Antibody Fv design against thioredoxin-like protein YtpP

The binder covered a surface of YtpP, from Candidatus Izimaplasma, where a largely hydrophobic helical patch lies beside an acidic stretch of strand and loop. All structures and binding effects described here were computed, not measured.

Target: MNLKKLKNLKEFYDVVETEEKVVIYFSTTFCPDCVILNPYLRVLEKDFRDYNFYGCNRDRFIDLAKHLEIYGVPSFLVFEKGEETGRLVNKLRKSYIEVKTFIDSTITK

Starting Fv: VH: QVQLQESGGGLVNLGGSMTLSCVASGFPFSIKMLSWVRQTPEKTLELVAAIRPSGDNKYYPDTLKGRVTISRDNAKKTLYLQMSSLNFEDTALYYCARTNNLFWYLLYWGQGTTVTVSS VL: DIELTQSPPSLPVSLGDQVSISCRSSQSLLDFLYESSRHWYLQKPGQSPKLVIYKISKRNSGVPDRFSGSGSGTDFTLKISRVAAEDLGLYFCSQFFNLQTTFGSGTKLEIK

Predicted structure:
């Protein structure tokens, strides 16, 4: 139901720099499009078992979000050992299939 | 062995336009951020443009916005820089570089292609 | 916009000397992300620049341990403990802040 939540900026950089495969899910506290997607996050974890999924509240990480240009939620970043391998960033609602297709596309590259 | 090869430089008239190219090999091009950096005759380095892997997010200094365009063709593993309304300050050696996505350090640099703006 | 002041512009040395090159931001960056976005490059004569130190203090692959970096607040420094002939050339600091990369003006490390 709930992803592991990043607690602070240092944890974000520790995770993305040291773990082999990471997905960062950006949301906010009041985000109806995020609420619709949340039940499918566990399914996405099962689809991509070699990736570690983390939640990041954009409002609590506003300077990081500005640096990474996360100007809308729900949004996803994919990393492998400190290297961003893809991003799905916009303000639009995203379906499970859209997110799965996006993450699949980062793997084949 | 990462390779970046710039081309398309040369002599160009004041107010003119040109396009630079950078062909890349030795790394997964479609997932790496790339930049153009120029070095003036005084040896000063300046970021000219940067582009994220998808090609959708592009970055320019304010002084160059409106007359410089960065683009990429991931299928051809080629990075482009289009410049217009060229002036004497654009005379420089132009490098393409592979750029770290988080901290923007420039990990690998090409050999550069020279642009000379003449009157 | 952030300006980056690099000093000295020229640094004549003897081989074996210990040297320091410094850079100062026009604005304090009291943010871990932006403080960590500070890097150093060496351009040897006739060559392209190469990354030496990234994220303030991390050495790039193949860079000898006589190179070290440090910094906090507005200032960051590159130190070479025993200058070798292969260390000669033009050094640039850089900083990433607010979607912009700024380079220092350069320091020429050369033999007296």
């Amino acid at each position: 139901m709930n992803l592991k939540k990043l607690k602070n900026l240092k944890e974000f950089y520790d995770v993305v720099e040291t773990e082999e495969k990471v997905v960062i899910y950006f949301s906010t506290t009041f985000c109806p499009d995020c609420v619709i997607l949340n039940p499918y996050l566990r399914v996405l974890e099962k689809d991509f078992r070699d990736y570690n999924f983390y939640g990041c509240n954009r409002d609590r990480f506003i300077d990081l979000a500005k640096h990474l240009e996360i100007y809308g939620v729900p949004s996803f970043l994919v990393f492998e050992k400190g290297e961003e391998t893809g991003r799905l960033v916009n303000k639009l609602r995203k379906s499970y299939i859209e997110v799965k297709t996006f993450i699949d596309s980062t793997i084949t590259k | 062995q990462v390779q970046l090869q710039e081309s398309g430089g040369g002599l160009v008239n004041l107010g003119g336009s040109m396009t630079l190219s950078c062909v890349a090999s030795g790394f997964p091009f479609s997932i790496k951020m790339l930049s153009w950096v120029r070095q003036t005759p005084e040896k000063t380095l300046e970021l000219v443009a940067a582009i994220r892997p998808s090609g959708d997010n592009k970055y320019y200094p304010d002084t160059l916005k409106g007359r410089v365009t960065i683009s990429r063709d991931n299928a051809k593993k080629t990075l482009y820089l289009q410049m217009s309304s060229l002036n004497f300050e654009d005379t420089a050696l132009y490098y393409c570089a592979r750029t770290n996505n988080l901290f923007w350090y420039l990990l690998y640099w090409g050999q550069g292609t020279t642009v000379t703006v003449s009157s | 916009d952030i300006e980056l002041t690099q000093s000295p512009p020229s640094l004549p040395v003897s081989l074996g000397d210990q040297v320091s090159i410094s850079c100062r931001s026009s604005q304090s960056l009291l943010d871990f992300l932006y403080e960590s976005s500070r890097h150093w490059y060496l351009q040897k004569p006739g060559q392209s620049p190469k990354l030496v130190i990234y994220k303030i203090s991390k050495r790039n692959s193949g860079v000898p341990d006589r190179f070290s970096g440090s910094g906090s607040g507005t200032d960051f420094t590159l130190k070479i403990s025993r200058v070798a002939a292969e260390d000669l050339g033009l050094y640039f600091c850089s900083q990433f802040f607010n979607l912009q990369t700024t380079f220092g003006s350069g320091t020429k490390l050369e033999i007296k």

Residues are numbered sequentially along each chain, not by an antibody scheme. Binder residues are marked heavy or light, and unmarked residues belong to the target. At the start, heavy CDR-H3 and light CDR-L1 covered L9, Y13, H67 and L68, while heavy CDR-H1 met E83 and T85 and heavy CDR-H2 faced E69 and R87. This design served as the first lead.

1. The first mutant combined heavy I31->V with light D31->A/L33->F. Heavy I31 had rested on T85, light D31 near the similarly charged D63, and light L33 on Y13 and H67. Checked in silico, it looked like a wash. The valine and phenylalanine kept their predecessors' partners, and the alanine had none. Removing the apparent repulsion brought no net benefit in this combination.

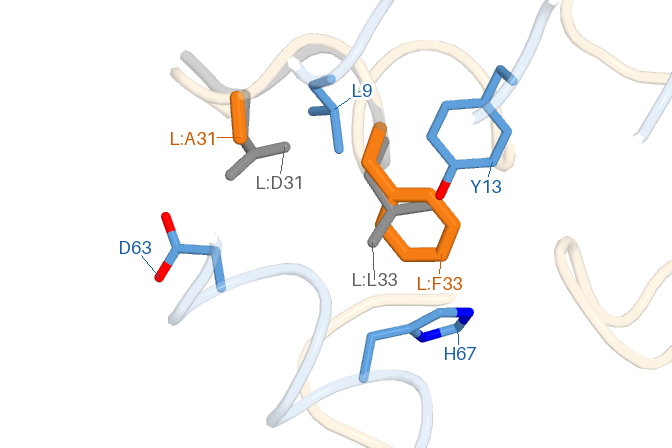
Light L33->F and light D31->A near target L9, Y13, D63 and H67, with old side chains gray, new ones orange and target residues blue. These views use one predicted model apiece and draw its polar contacts as dashes; the text goes by what most predictions agree on, which may be fewer bonds.

2. In heavy R52->V/Y59->F/N101->D, the arginine had sat near R87, the tyrosine had hydrogen-bonded to E69, and the asparagine had grazed E84. As a result of these edits, predicted affinity fell sharply. No reliable binding arrangement emerged. Losing the hydroxyl and placing an acid near E84 were plausible liabilities, but no edit was isolated.

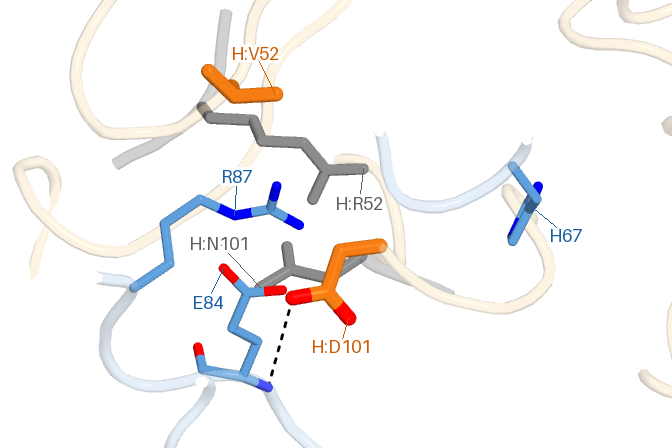
Heavy N101->D and heavy R52->V with target H67, E84 and R87.

3. Heavy R52->W replaced only the positive charge near R87. Relative to the current lead, it was predicted to make an equivalent binder. The indole lay against E69 and R87, and heavy L102 reached F12, but heavy Y59 lost its hydrogen bond to E69. The gains and the loss may have cancelled.

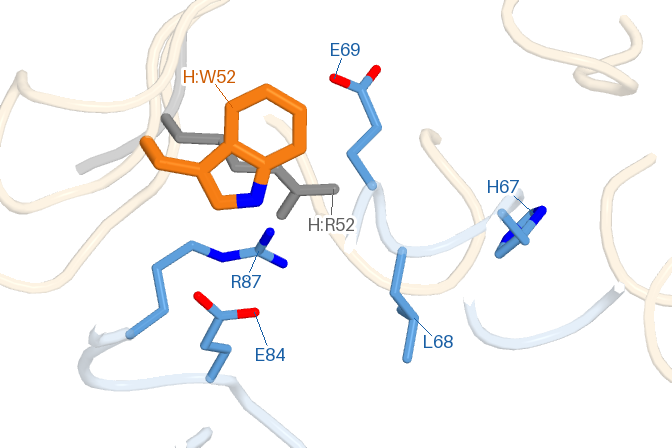
Heavy R52->W with target H67, L68, E69, E84 and R87.

4. Heavy N101->I changed the CDR-H3 residue that just brushed E84. In silico, this looked like an even trade. Isoleucine settled against E84, but a nonpolar group probably had little to gain beside a carboxylate.

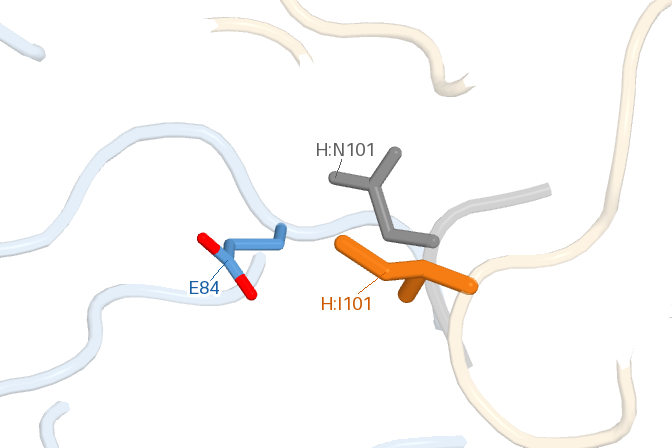
Heavy N101->I beside target E84.

5. Heavy P53->I replaced a CDR-H2 proline with no consistent target contact. Predicted affinity increased, and this mutant became the current lead. The isoleucine packed against E69 and R87 and made a backbone hydrogen bond to E69, likely because it has the amide hydrogen that proline lacks. Heavy I31 gained E84 and R87, and heavy R52 left R87 for E69. Heavy Y59 let go of E69, and light F96 of H67.

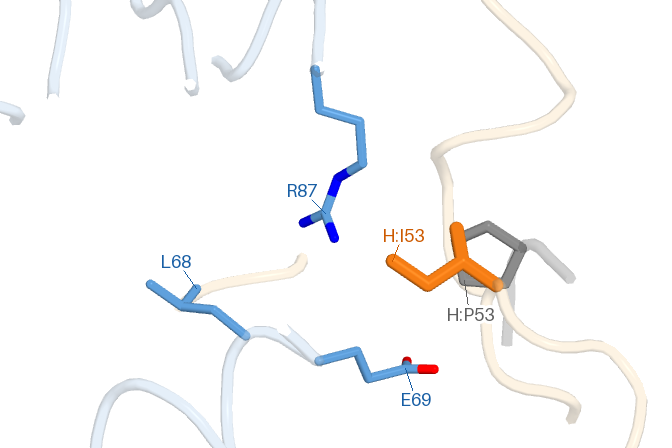
Heavy P53->I with target L68, E69 and R87, the old binder laid onto the new pose.

6. Heavy R52->A/K58->T came with light F32->P. Heavy R52 had formed a salt bridge with E69 and a hydrogen bond to the H67 backbone, heavy K58 had no regular partner, and light F32 had covered L9 and Y13. Against the current lead, the modelled binding was equivalent. The alanine only skimmed E69, and the other two made no lasting contact. Heavy I53 stopped packing on E69, while heavy N100 gained a hydrogen bond to E83. The lost contacts were apparently dispensable or compensated.

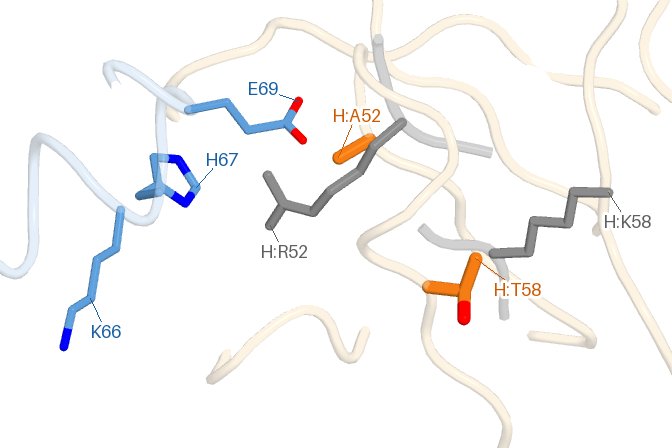
Heavy R52->A/K58->T near target K66, H67 and E69.

7. Heavy N101->Y enlarged a residue that by now hydrogen-bonded to E84. Checked in silico, it looked like a downgrade. Tyrosine touched L68, E84 and R87 and hydrogen-bonded to R87 and the L68 backbone, but heavy I31 came away from E84, G86 and R87. The ring seemed to win its contacts at a neighbor's expense.

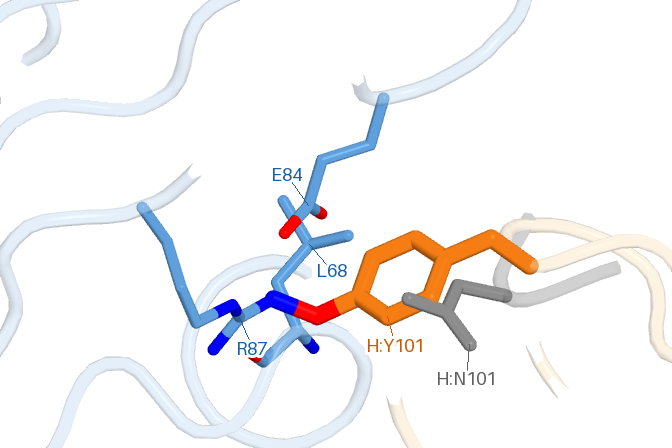
Heavy N101->Y among target L68, E84 and R87.

8. Heavy I31->F/N100->Y/F103->Q altered residues that had, respectively, packed on E84, G86 and R87, grazed G82, and rested on Y13. With these edits, computed affinity decreased. The pose shifted: the new phenylalanine lay on T85, the tyrosine engaged G82 and E83, and the glutamine made only glancing contacts. Heavy I53 lost its backbone bond to E69. Added bulk at the strand or the missing aromatic ring over Y13 could have been responsible.

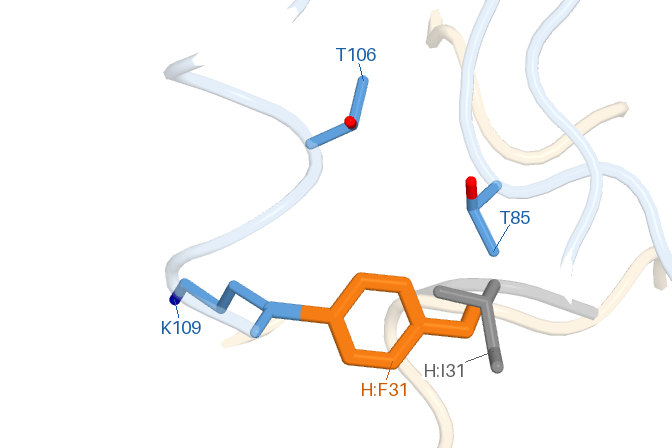
Heavy I31->F with target T85, T106 and K109, the old binder laid onto the new pose.

9. Heavy R52->G removed the side chain that bound E69 and the H67 backbone. The mutant was predicted to bind about as well as the current lead. Glycine hardly reached E69, heavy N101 gained a backbone hydrogen bond to H67, and light L33 slipped off Y13. This single edit suggested that the salt bridge contributed little overall.

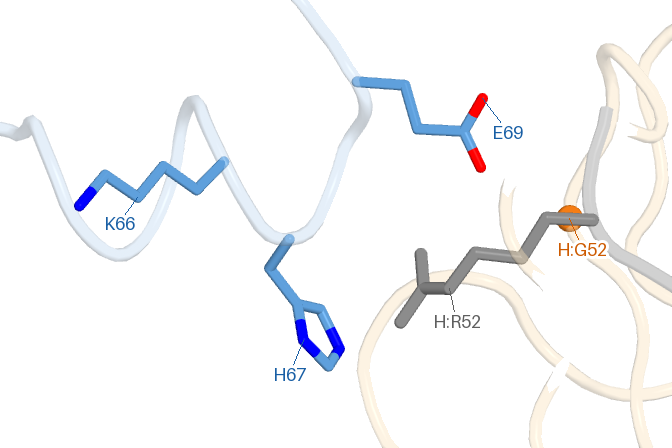
Heavy R52->G near target K66, H67 and E69.

10. Heavy G55->P changed a CDR-H2 glycine that had no persistent contact with the target. In silico it looked like an upgrade, and it was carried forward. Proline made no contact either, and heavy I53 stopped packing against E69, so the contacts did not explain the gain. Proline may have stiffened the loop in a useful shape.

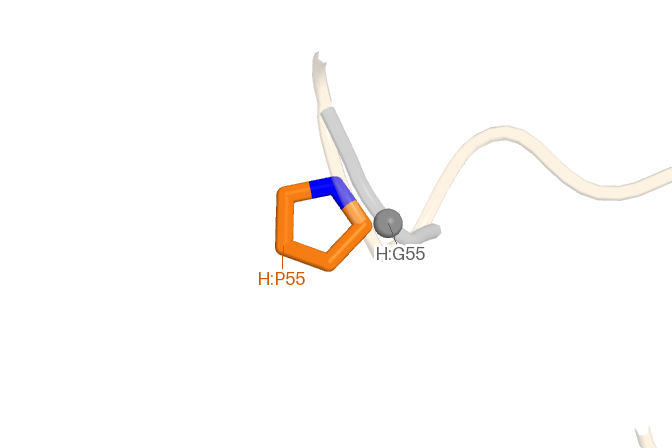
Heavy G55->P, with no target residue close enough to be drawn.

11. Heavy I53->H/R98->Y was paired with light F32->I. Heavy I53 had held E69 through its backbone and packed on R87, heavy R98 had formed a salt bridge with E83, and light F32 had touched L9 and Y13. Predicted affinity dropped steeply. Histidine retained only R87, tyrosine hydrogen-bonded to E83, and the new isoleucine kept only L9. Heavy S54 also lost its backbone bond to E69, and heavy I31 left E84 and G86. Weakening several anchors at once probably accounted for the drop.

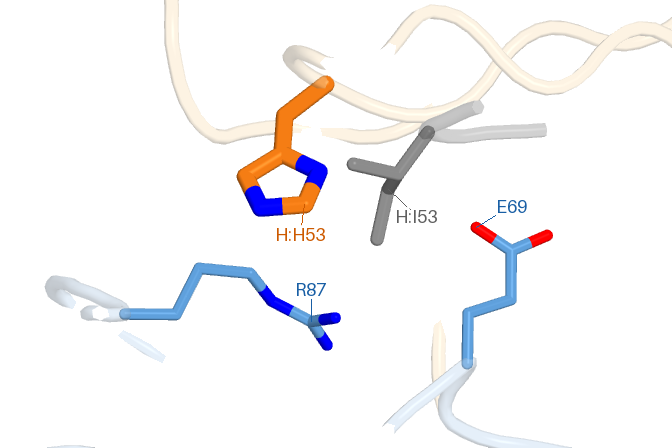
Heavy I53->H with target E69 and R87.

12. In heavy K32->Y/R52->A/L106->I, the lysine had bound the E83 carboxylate and the E84 backbone, the arginine had bound E69 and H67, and the leucine had no stable contact. Relative to the current lead, this was a better predicted binder, and all three edits were kept. Tyrosine preserved the E84 backbone bond, alanine grazed E69, and isoleucine made no steady contact. Heavy I53 regained packing on E69, heavy L102 reached V16, and light D31 hydrogen-bonded to H67. A closer overall fit may have outweighed the lost salt bridges, though no single edit could be credited.

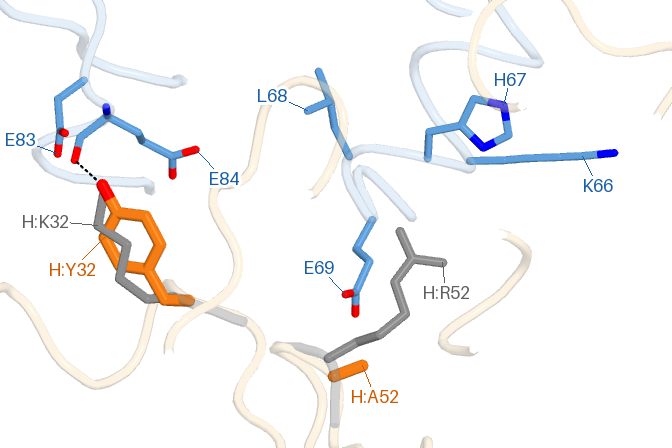
Heavy K32->Y/R52->A with target H67, E69, E83 and E84.

13. Heavy N101->Y was tried on the new lead, where the asparagine still hydrogen-bonded to E84. The in silico check pointed to a downgrade. This time the tyrosine packed on L68 and E69 and hydrogen-bonded to E69, while heavy I53 and heavy S54 lost their backbone bonds to that glutamate. As in mutant 7, the ring appeared to displace more useful contacts.

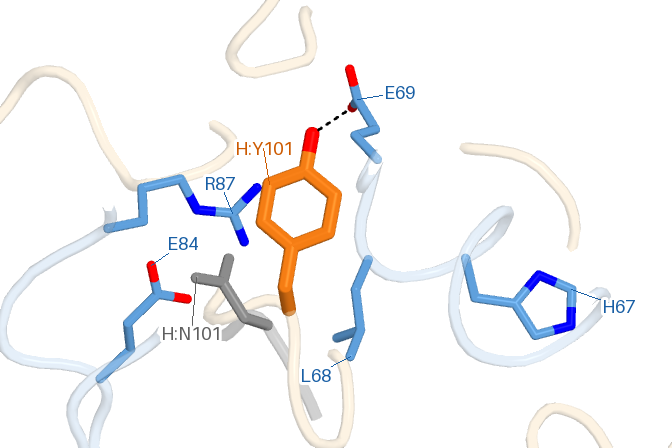
Heavy N101->Y with target H67, L68, E69, E84 and R87.

14. Heavy Y32->E replaced the tyrosine bonded to the E84 backbone. As a result, modelled affinity decreased greatly. The complex could no longer be placed with confidence. Repulsion from E83 and E84 was the likely cause, since both lysine and tyrosine had been accommodated here.

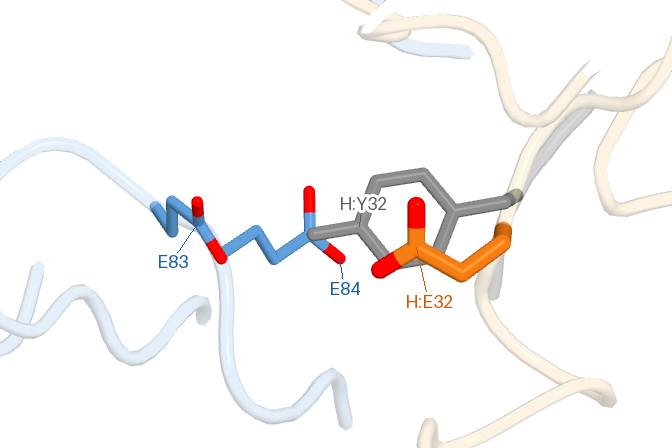
Heavy Y32->E beside target E83 and E84.

15. Heavy I31->P/L107->Q came with light Y54->L, a framework edit. Heavy I31 had packed on E84, G86 and R87, while heavy L107 had just touched E83 and light Y54 had brushed E17. The mutant was predicted to be a much poorer binder than the current lead. Proline scarcely reached the strand, glutamine hydrogen-bonded to E83, and leucine found no partner. Light D31 lost its bond to H67. The loss of heavy I31 packing was a likely contributor, although it was not tested alone.

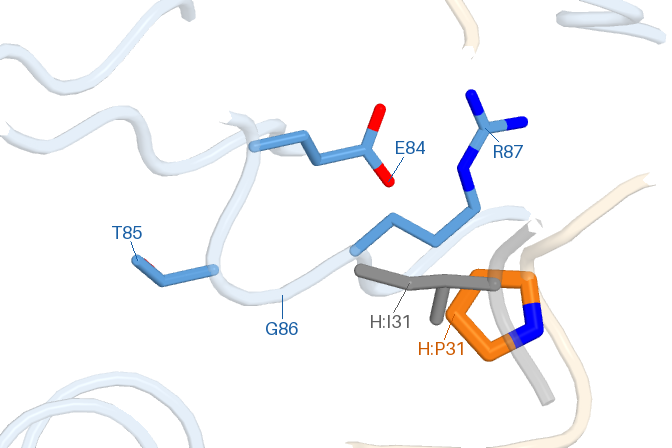
Heavy I31->P with target E84, T85, G86 and R87.

16. Heavy A52->V enlarged the alanine that skimmed E69. Checked computationally, it looked like a step down. Valine packed against E69, and heavy I53 ceased to. Size alone was an unlikely explanation, since arginine and tryptophan had been tolerated in earlier leads. Branching close to the backbone may have disturbed the loop.

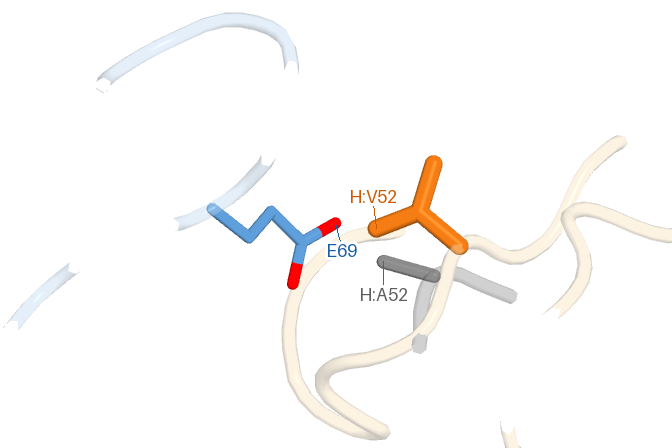
Heavy A52->V beside target E69.

17. Heavy P28->D changed a CDR-H1 proline in light contact with T85. Predicted affinity decreased. Aspartate made no lasting contact, although heavy L102 gained F12. The edit may have loosened the loop or brought unwelcome negative charge toward the acidic strand.

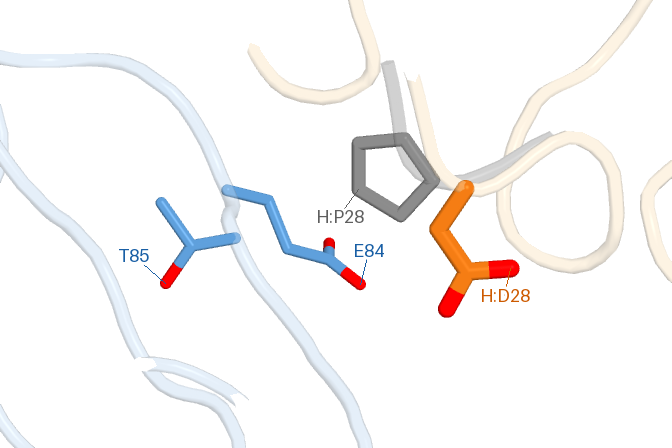
Heavy P28->D near target E84 and T85.

18. In light Y34->M/K55->M/Q100->S, the tyrosine had packed on and hydrogen-bonded to H67, the lysine had formed a salt bridge with E17, and the glutamine had no regular contact. Relative to the current lead, the mutant was a better predicted binder, and its edits were kept. Light M34 still packed on H67, while the other two had no steady partner. Heavy L102 gained F12 and a backbone hydrogen bond to Y13, and heavy F103 reached E17. Together the edits may have let CDR-H3 sit more closely against the helix.

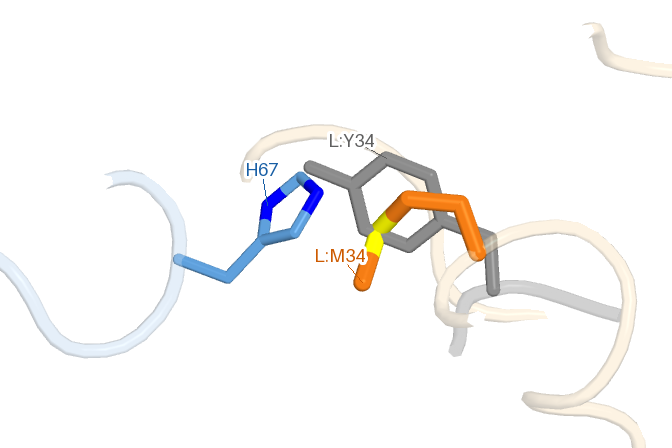
Light Y34->M beside target H67.

Mutant 18 was the best design overall, with a confidently modelled interface and far better predicted binding than the start. It carried heavy K32->Y/R52->A/P53->I/G55->P/L106->I and light Y34->M/K55->M/Q100->S.

Final Fv: VH: QVQLQESGGGLVNLGGSMTLSCVASGFPFSIYMLSWVRQTPEKTLELVAAIAISPDNKYYPDTLKGRVTISRDNAKKTLYLQMSSLNFEDTALYYCARTNNLFWYILYWGQGTTVTVSS VL: DIELTQSPPSLPVSLGDQVSISCRSSQSLLDFLMESSRHWYLQKPGQSPKLVIYMISKRNSGVPDRFSGSGSGTDFTLKISRVAAEDLGLYFCSQFFNLSTTFGSGTKLEIK

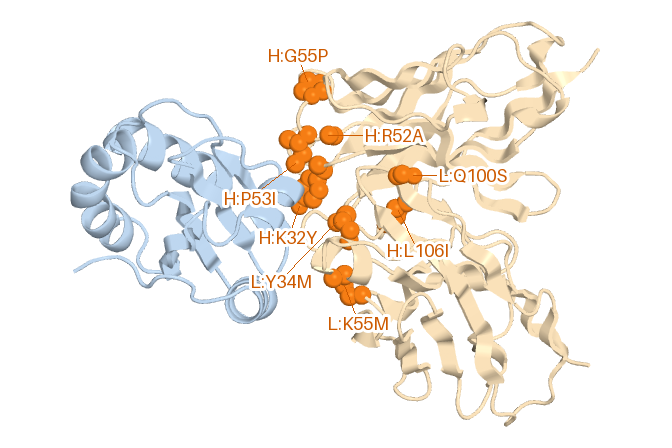
The final complex, with the target pale blue, the binder pale orange and side chains that differ from the start as orange spheres.

On the helical patch, the predictions favored hydrophobic side chains: heavy L102 on F12, Y13, V16 and nearby F79, heavy F103 on Y13, and light L33, light M34 and heavy W104 around H67. Along the strand, they favored aliphatic packing from heavy I31, with hydrogen-bond donors or positive charge facing E83 and E84, as at heavy Y32, heavy R98 and heavy N101. At E69, they favored backbone hydrogen bonds from heavy I53 and heavy S54, with isoleucine also covering R87 and proline at heavy 55. Salt bridges from heavy 32, heavy 52 and light 55 proved replaceable in the models, with light K58 pairing with E17 in the final design. The predictions argued against acids at heavy 28 and heavy 32, valine at heavy 52, and tyrosine at heavy 101, whose new contacts came at the cost of established ones.